A binder at this site on 3-dehydroquinate dehydratase, from the Colletotrichum gloeosporioides species complex, had two chemical problems to solve. It had to satisfy the backbone hydrogen-bonding groups along the edge of a β-strand, and to cover an adjoining helix and loop where aromatic and aliphatic side chains lay among charged ones. Every structure and binding outcome described here was computed, and none was measured.

Target sequence: MADIIFDNHNHDPRRQTFIIPLTYSDIALGAADISRISRGGDIWEMRVDLLSPSREPLGTTNLPPLSYVQSQIKFLQSLSDMPILFTIRTAPQGGKFPPDAENEALALMLMAVEEQCKYIDVEIEWSPEMINAVVEEKGSSKIIASFHDWTGDIRWTSDLLREKYATADAFGGKHT

Starting minibinder, 63 residues: MSTRLLSAIFQKNENIIIFFSLSILLDPENEEDAIREAEEQAEEFAKEMKPPGPEVLDSPEDE

Predicted structure:
């Protein structure tokens, strides 16, 4: 399980940030554990692509309804004061969210901003138009511009990765 | 052959964080060396992408 470490200029750089992923189809399935664990971590990561009101095993992809996801955010907030990282992980990057459902992803992310999720994960492979819409409307939320390669073909020394970094660095244009 | 994920985090500004995660393909004969090499390359990449502060010189990299 990957841990995210946020380097903040206002904090001791040796401090580690503990992100606890929630992979439930329904947060209620973990409610007792969430209530107990909340002081042991810094951030809940809500794996939105894994949320499903049916609680059935997921197929190849999963597009959760917006009203269900909203209710899940509110329920998690009722259990814990920890900040929420709102993560829609697309299938090409290792999750279940359909990569062609940009309108649905945007609506979900903007709803998460309205629900005051602290961090919004935005994959750099979304269209520039969708990315810009999230950046412009993020309010007080912070953006995690993310990229995941599961093939093993991309090395840290590659020019392709430098291109991906340039894309992430351009989030919101040069004004931001 | 097996895989391992290695992630790097970059603070672009107070509102935007960049998070990259790459798979390392592990050769059974050279797993330890492959991991060490990938970690070194990720550290070099992170140093290369760290923007030079115009007048700020105290952003320690390895903590």
């Amino acid at each position: 399980m990957a841990d995210i470490i946020f380097d903040n200029h206002n904090h001791d750089p040796r401090r580690q940030t503990f992100i606890i992923p929630l992979t439930y189809s329904d947060i209620a399935l973990g409610a007792a554990d969430i209530s107990r664990i909340s002081r042991g971590g810094d951030i809940w990561e809500m794996r939105v692509d894994l949320l499903s009101p049916s609680r059935e095993p997921l197929g190849t992809t999963n597009l959760p309804p917006l009203s269900y996801v909203q209710s899940q955010i509110k329920f998690l907030q009722s259990l814990s004061d920890m900040p929420i990282l709102f993560t829609i992980r697309t299938a090409p990057q290792g999750g279940k969210f359909p990569p062609d459902a940009e309108n649905e992803a945007l609506a979900l992310m903007l709803m998460a901003v309205e629900e005051q999720c602290k961090y919004i994960d935005v994959e750099i492979e979304w269209s520039p138009e969708m990315i810009n819409a999230v950046v412009e409307e993020k309010g007080s939320s912070k953006i995690i511009a993310s990229f995941h390669d599961w093939t093993g073909d991309i090395r840290w020394t590659s020019d392709l990765l430098r291109e991906k970094y340039a894309t992430a660095d351009a989030f919101g244009g040069k004004h931001t | 052959m097996s895989t391992r994920l290695l992630s790097a985090i970059f603070q672009k500004n107070e509102n935007i964080i960049i998070f990259f995660s790459l798979s390392i393909l592990l050769d059974p004969e050279n797993e330890e060396d492959a991991i060490r090499e990938a970690e070194e390359q990720a550290e070099e990449f992170a140093k290369e992408m760290k923007p030079p502060g115009p007048e700020v010189l105290d952003s320690p990299e390895d903590e």

In the starting model, the binder's second strand paired with the target backbone from Ile143 to Asp149. Its side chains, with those of the binder's first strand and helix, covered target Trp156, Leu161 and Tyr165. Each variant was built on and compared with the best design so far, called the parent.

## Variant 1: F10Y, M49A, E63R

Once F10Y, M49A and E63R were introduced, the design became a far weaker binder in the prediction. Binder Phe10 and Met49 had both rested on target Tyr165. In a shifted pose, Tyr10 only grazed that ring, although Ala49 kept contact and added a backbone hydrogen bond. Reversing the charge at binder position 63 removed a salt bridge to target Arg14. Either the looser packing or the lost ion pair could have been responsible.

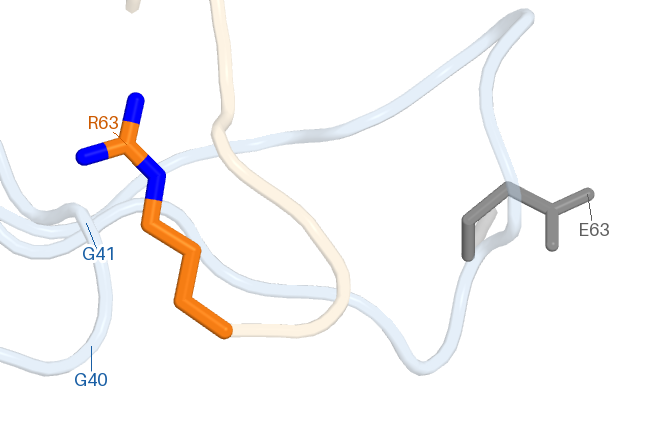
E63R near target Gly40 and Gly41, with the old binder laid onto the new pose, the old side chain gray, the new one orange and target residues blue. These views use one predicted model apiece and draw its polar contacts as dashes; the text counts only contacts that most of the models share.

## Variant 2: F19L, F20Y

With F19L and F20Y in place, predicted binding was far worse, and no reliable pose emerged. Binder Phe19 had lain against target Ile144 and His148, while Phe20 sat among target Phe147, Trp156, Leu161 and Tyr165. A hydroxyl might be costly to bury in that hydrophobic pocket, but the loss of the ring at position 19 was an equally possible cause.

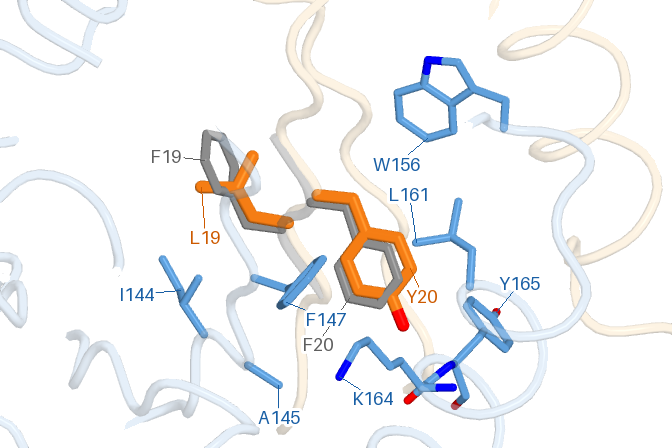
F20Y and F19L, with target Ile144, Phe147, Trp156, Leu161 and Tyr165.

## Variant 3: I9L, F45L

The I9L, F45L variant's predicted affinity sank below the parent's. From the binder helix, Phe45 had spanned target Trp156, Leu161, Arg162 and Tyr165, whereas the smaller leucine reached only the first two. Binder Leu9 also loosened its hold on target Ile5, and the pose moved. Thinner hydrophobic coverage at either position may explain the loss.

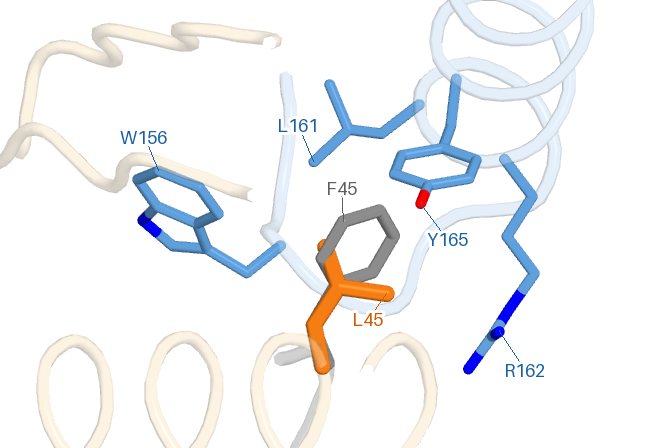
F45L, with target Trp156, Leu161, Arg162 and Tyr165.

## Variant 4: L6I, S59Y

The L6I, S59Y variant was expected to bind more tightly than the parent. Local contacts did not explain this: binder Ile6 touched target Trp156 less than leucine had, and position 59 had no stable contact either way. The pose shifted, however, giving hydrogen bonds from binder Ser21 to target His148 and from binder Ser23 to the backbone of target Gly152. Better seating of the paired strand may have helped. Both mutations were carried forward.

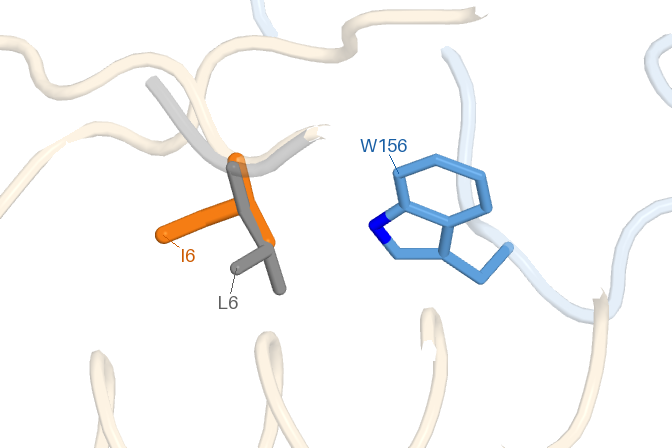
L6I beside target Trp156.

## Variant 5: S7N, E48K

With S7N and E48K, modelled binding stayed about level with the parent's. Binder position 7 remained at the fringe of the interface. Binder Glu48 had formed a salt bridge with target Arg162, and lysine put a like charge there instead. That this was tolerated suggested the ion pair contributed little, as is common where water screens the charges. The parent was retained.

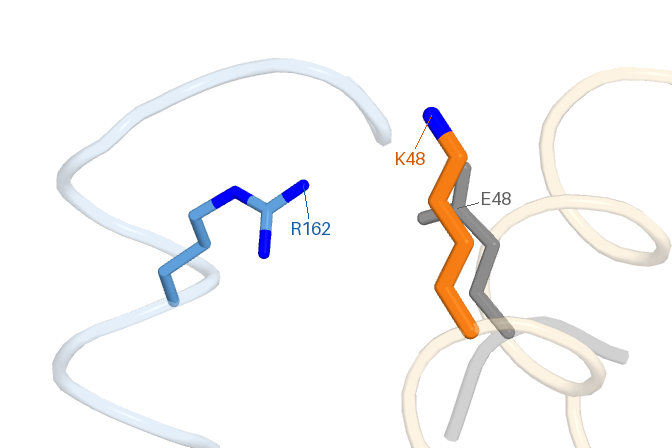
E48K beside target Arg162.

## Variant 6: I16F, F20M, P54Y

The predicted outcome of I16F, F20M and P54Y was a gain in binding. Binder Ile16 had packed against target Phe171; phenylalanine also reached target Ile143, Ala145 and Gly172, bridging strand and helix. Small residues such as alanine and glycine leave room for a flat ring to lie close. Binder Met20 covered less than phenylalanine had but kept target Trp156, Leu161, Lys164 and Tyr165, while binder Tyr54 brushed target Ile4 and Ile5.

The wider reach at position 16 was an attractive explanation, but the pose shifted and no mutation was tested alone. All three passed into the new parent.

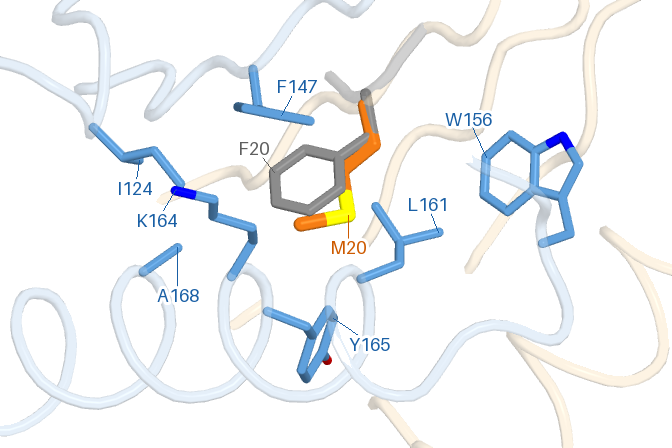
F20M, with target Phe147, Trp156, Leu161, Lys164 and Tyr165.

## Variant 7: F16Q, E48V, Y54T

Once F16Q, E48V and Y54T were introduced, the modelled interaction became far weaker. Binder Gln16 gave up the ring's packing for hydrogen bonds to target Asp169, and in the altered pose the backbone bond from binder Asn15 to target Ile143 disappeared. Binder Val48 lost target Arg162, and Thr54 only skimmed target His9. Since the salt bridge had seemed dispensable, the likelier problem was a polar amide failing to replace a nonpolar ring.

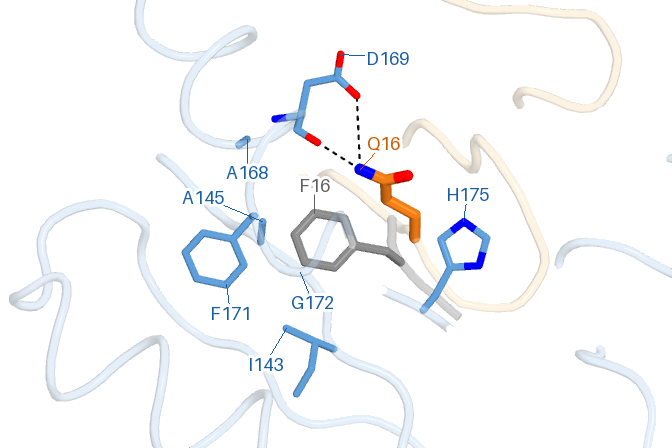
F16Q, with target Ile143, Ala145, Asp169, Phe171 and Gly172.

## Variant 8: F16L, F45H

With F16L and F45H in place, the design was predicted to bind far worse. Binder Leu16 kept target Ile143 and Gly172 but fell short of Ala145 and Phe171. Binder His45, like leucine before it, held target Trp156 and Leu161 while losing Arg162 and Tyr165. Two hydrophobic patches were thus partly uncovered at once, and their shares of the loss could not be separated.

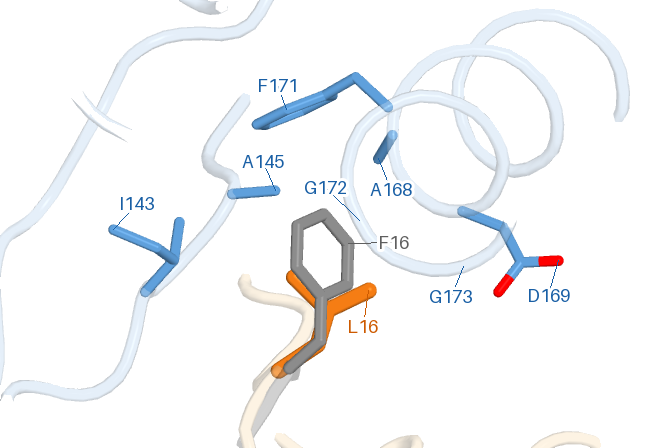
F16L, with target Ile143, Ala145, Phe171 and Gly172.

## Variant 9: L5H, Y54A

The L5H, Y54A variant's computed affinity fell below the parent's. Binder His5 still lay against target Trp150, but binder Ser23 lost its hydrogen bonds to the backbone of target Trp150 and Gly152. Alanine at binder position 54 removed the light contact with target Ile4 and Ile5. The more polar histidine may have unsettled that end of the strand pairing, though the missing tyrosine could also have mattered.

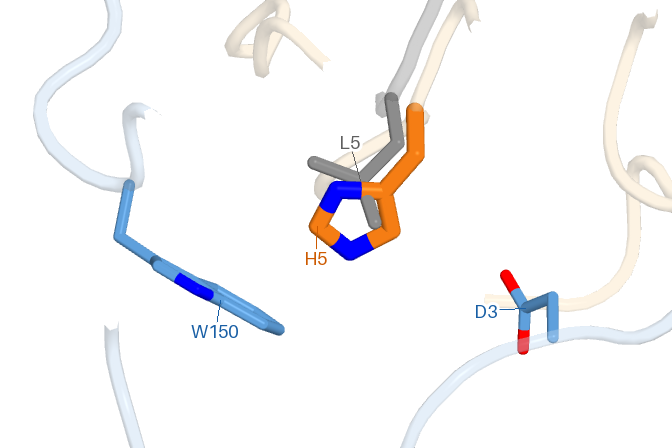
L5H, with target Trp150 and Asp3.

## Variant 10: F19Y, F45H

The F19Y, F45H variant was expected to bind far less tightly than the parent. Binder Tyr19 preserved the backbone bonds to target Ala145 and Phe147, while its ring exchanged target His148 for Ile144. Binder His45 gained a hydrogen bond to the backbone of target Trp156 but again left Arg162 and Tyr165. The recurrence pointed toward position 45, where a smaller, polar ring seemed a poor substitute for phenylalanine.

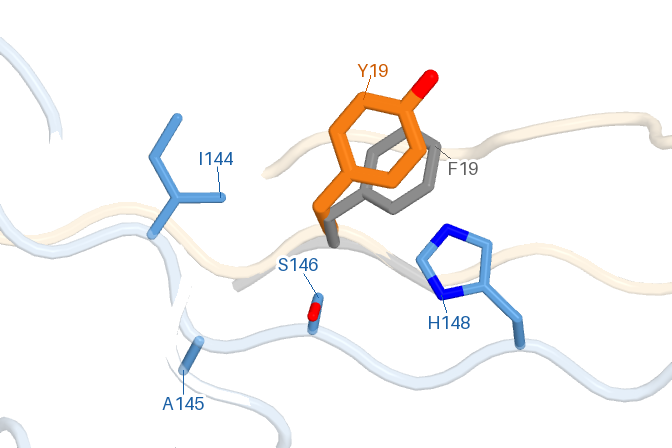
F19Y, with target Ile144, Ala145, Ser146 and His148.

## Variant 11: F16W, A38L, E48Y

With F16W, A38L and E48Y, predicted binding deteriorated relative to the parent. Binder Trp16 kept all of phenylalanine's partners, reached target Val135 and hydrogen-bonded to the backbone of target Ala168. Binder Leu38 grazed target Trp156 much as alanine had, and Tyr48 lay on target Arg162 without the salt bridge. These contacts did not readily explain the loss, although the extra bulk may have introduced strain.

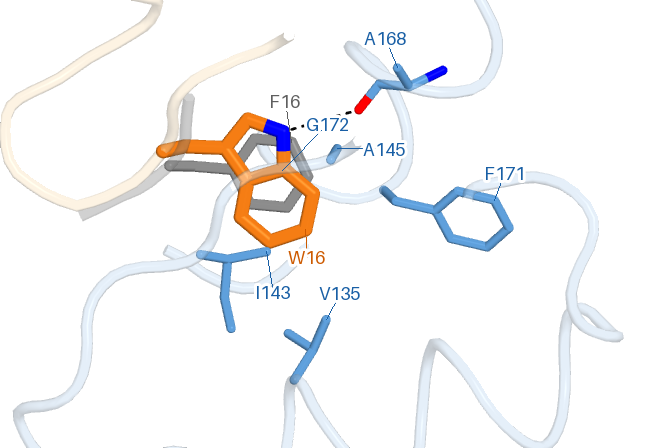
F16W, with target Val135, Ile143, Ala145, Ala168, Phe171 and Gly172.

## Variant 12: Q11V, F16N

The modelled outcome of Q11V and F16N was a loss of binding. Binder position 11 merely traded target Ile5 for Phe6. Binder Asn16, short and polar, made only glancing contacts around target Asp169 and Gly172. As with glutamine, the neighbouring backbone bond from binder Asn15 to target Ile143 was lost, suggesting that nonpolar packing at position 16 helped hold down this end of the strand.

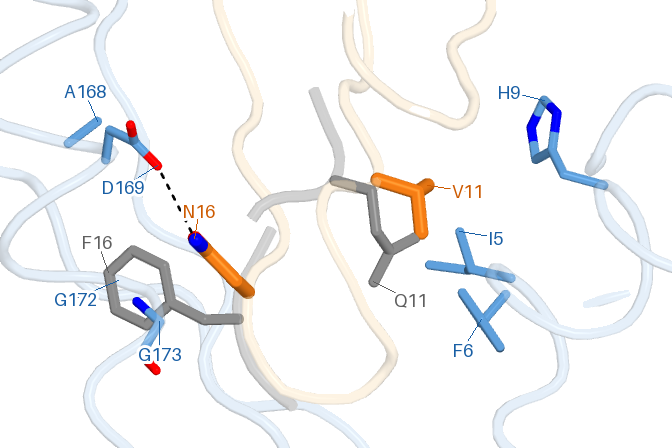
F16N and Q11V, with target Ile5, Phe6, Ala168, Asp169 and Gly172.

## Variant 13: F10T, F19L, L22R

Once F10T, F19L and L22R were introduced, the design became a far weaker predicted binder. Binder Thr10 stayed on target Tyr165 and hydrogen-bonded to it. Binder Leu19 kept the strand pairing but exchanged target Ser146 and His148 for Ile144. Binder Arg22 found the backbone of target Gly152 and Ile154 but abandoned Leu161, and the pose shifted. A charged group at the rim of the hydrophobic pocket was a plausible cause, although F19L had now featured in two large losses.

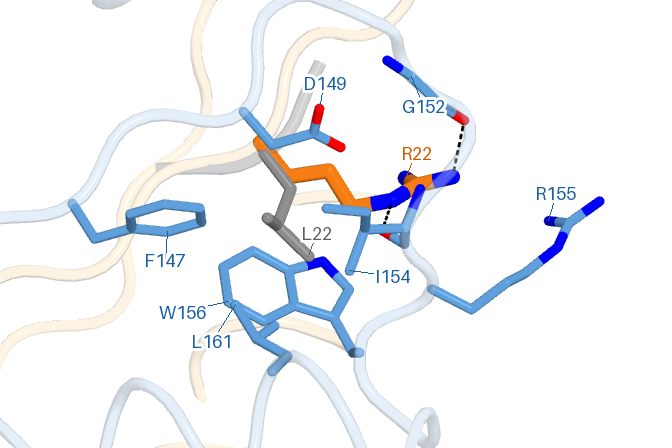
L22R, with target Gly152, Ile154, Arg155, Trp156 and Leu161.

## Variant 14: I6W, A8Y

With I6W and A8Y in place, computed binding was far worse. Both new rings packed against target Trp156, as the smaller residues had. Elsewhere, binder Met20 lost target Leu161, and binder Ser23 lost a bond to the backbone of target Trp150. Two large aromatics on the same face of the strand probably crowded the tryptophan and disturbed the packing nearby.

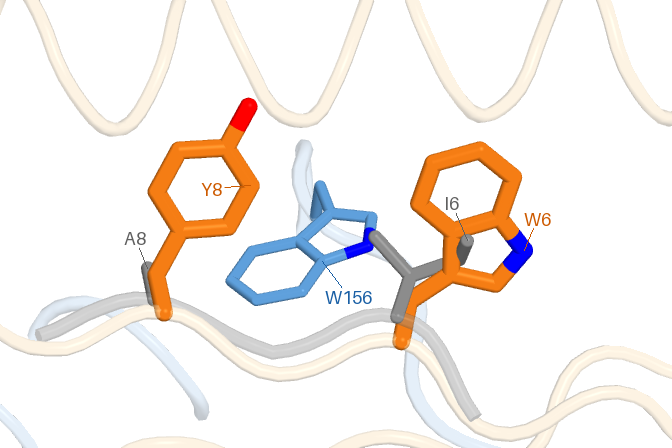
A8Y and I6W beside target Trp156.

## Variant 15: P51W, L57W

The P51W, L57W variant's predicted affinity dropped far below the parent's. Binder Pro51 had brushed target Tyr165, while tryptophan there found no lasting partner. Binder Trp57 settled on target Ile5, which binder Gln11 no longer touched. Such modest changes hardly accounted for so large a loss; replacing a loop proline may have affected the binder's own fold.

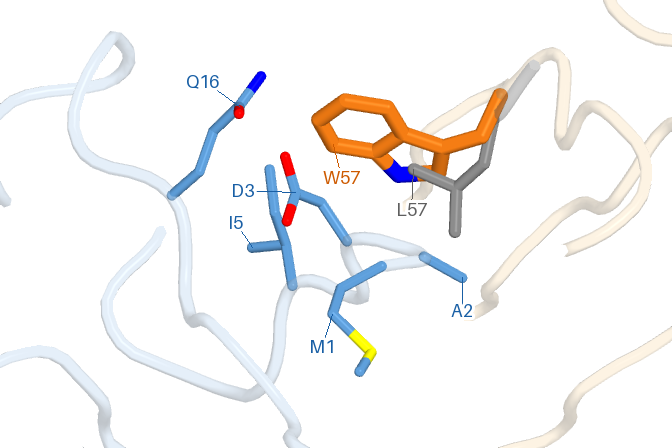
L57W, with target Met1, Ala2, Asp3, Ile5 and Gln16.

## Variant 16: A8M, I17L

The A8M, I17L variant was expected to bind about as well as the parent, which was kept. Binder Met8 remained on target Trp156, where its flexible chain presumably found room. Binder Leu17 exchanged target Ile5 for Tyr119 while keeping Phe6, Ile144 and the backbone bonds to Ile143 and Ala145. The chemistry at both positions was largely conserved.

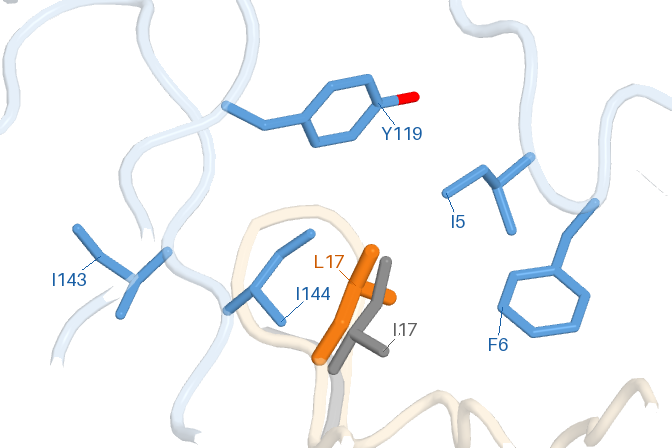
I17L, with target Ile5, Phe6, Tyr119, Ile143 and Ile144.

## Variant 17: F19Y, M20L

With F19Y and M20L, predicted binding was essentially unchanged, and neither mutation was adopted. Binder Tyr19 reproduced phenylalanine's contacts, and Leu20 kept target Trp156, Leu161 and Tyr165, losing only Lys164. The tolerance of tyrosine here strengthened the inference that F45H had caused the loss in variant 10.

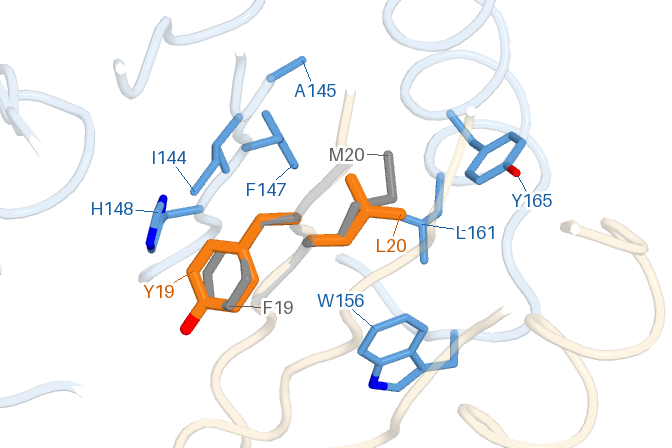
F19Y and M20L, with target Ile144, Phe147, His148, Trp156, Leu161 and Tyr165.

## The resulting design

The best design was variant 6, carrying L6I, I16F, F20M, P54Y and S59Y. Its interface was modelled with confidence, and it was predicted to bind far better than the starting design.

Final sequence: MSTRLISAIFQKNENFIIFMSLSILLDPENEEDAIREAEEQAEEFAKEMKPPGYEVLDYPEDE

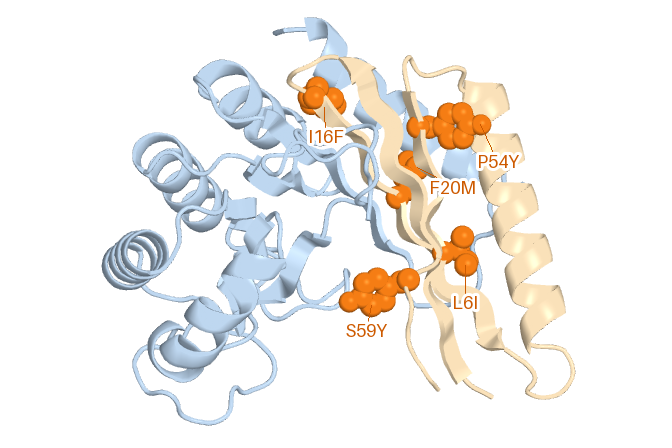
The whole final complex, with the target pale blue, the binder pale orange and side chains that differ from the start as orange spheres.

## What this target wants from a binder

The predictions favored a binder strand, residues 15 to 23, paired with the target backbone from Ile143 to Asp149 and flanked by well-fitted hydrophobic side chains. Phenylalanine was preferred at binder position 16, over target Ile143, Ala145, Phe171 and Gly172, and at position 45, across target Trp156, Leu161, Arg162 and Tyr165. Position 19 accepted phenylalanine or tyrosine, and position 20 accepted methionine or leucine as well as the original phenylalanine. The best design also kept leucine at 5 and 22 and phenylalanine at 10, while the charge at 48 appeared to matter little.

The models argued against trading nonpolar packing for hydrogen bonds at binder positions 16, 22 and 45, against leucine at 19, and against large rings at both 6 and 8 or both 51 and 57. Because mutations always came in groups, these single-position preferences remain inferences.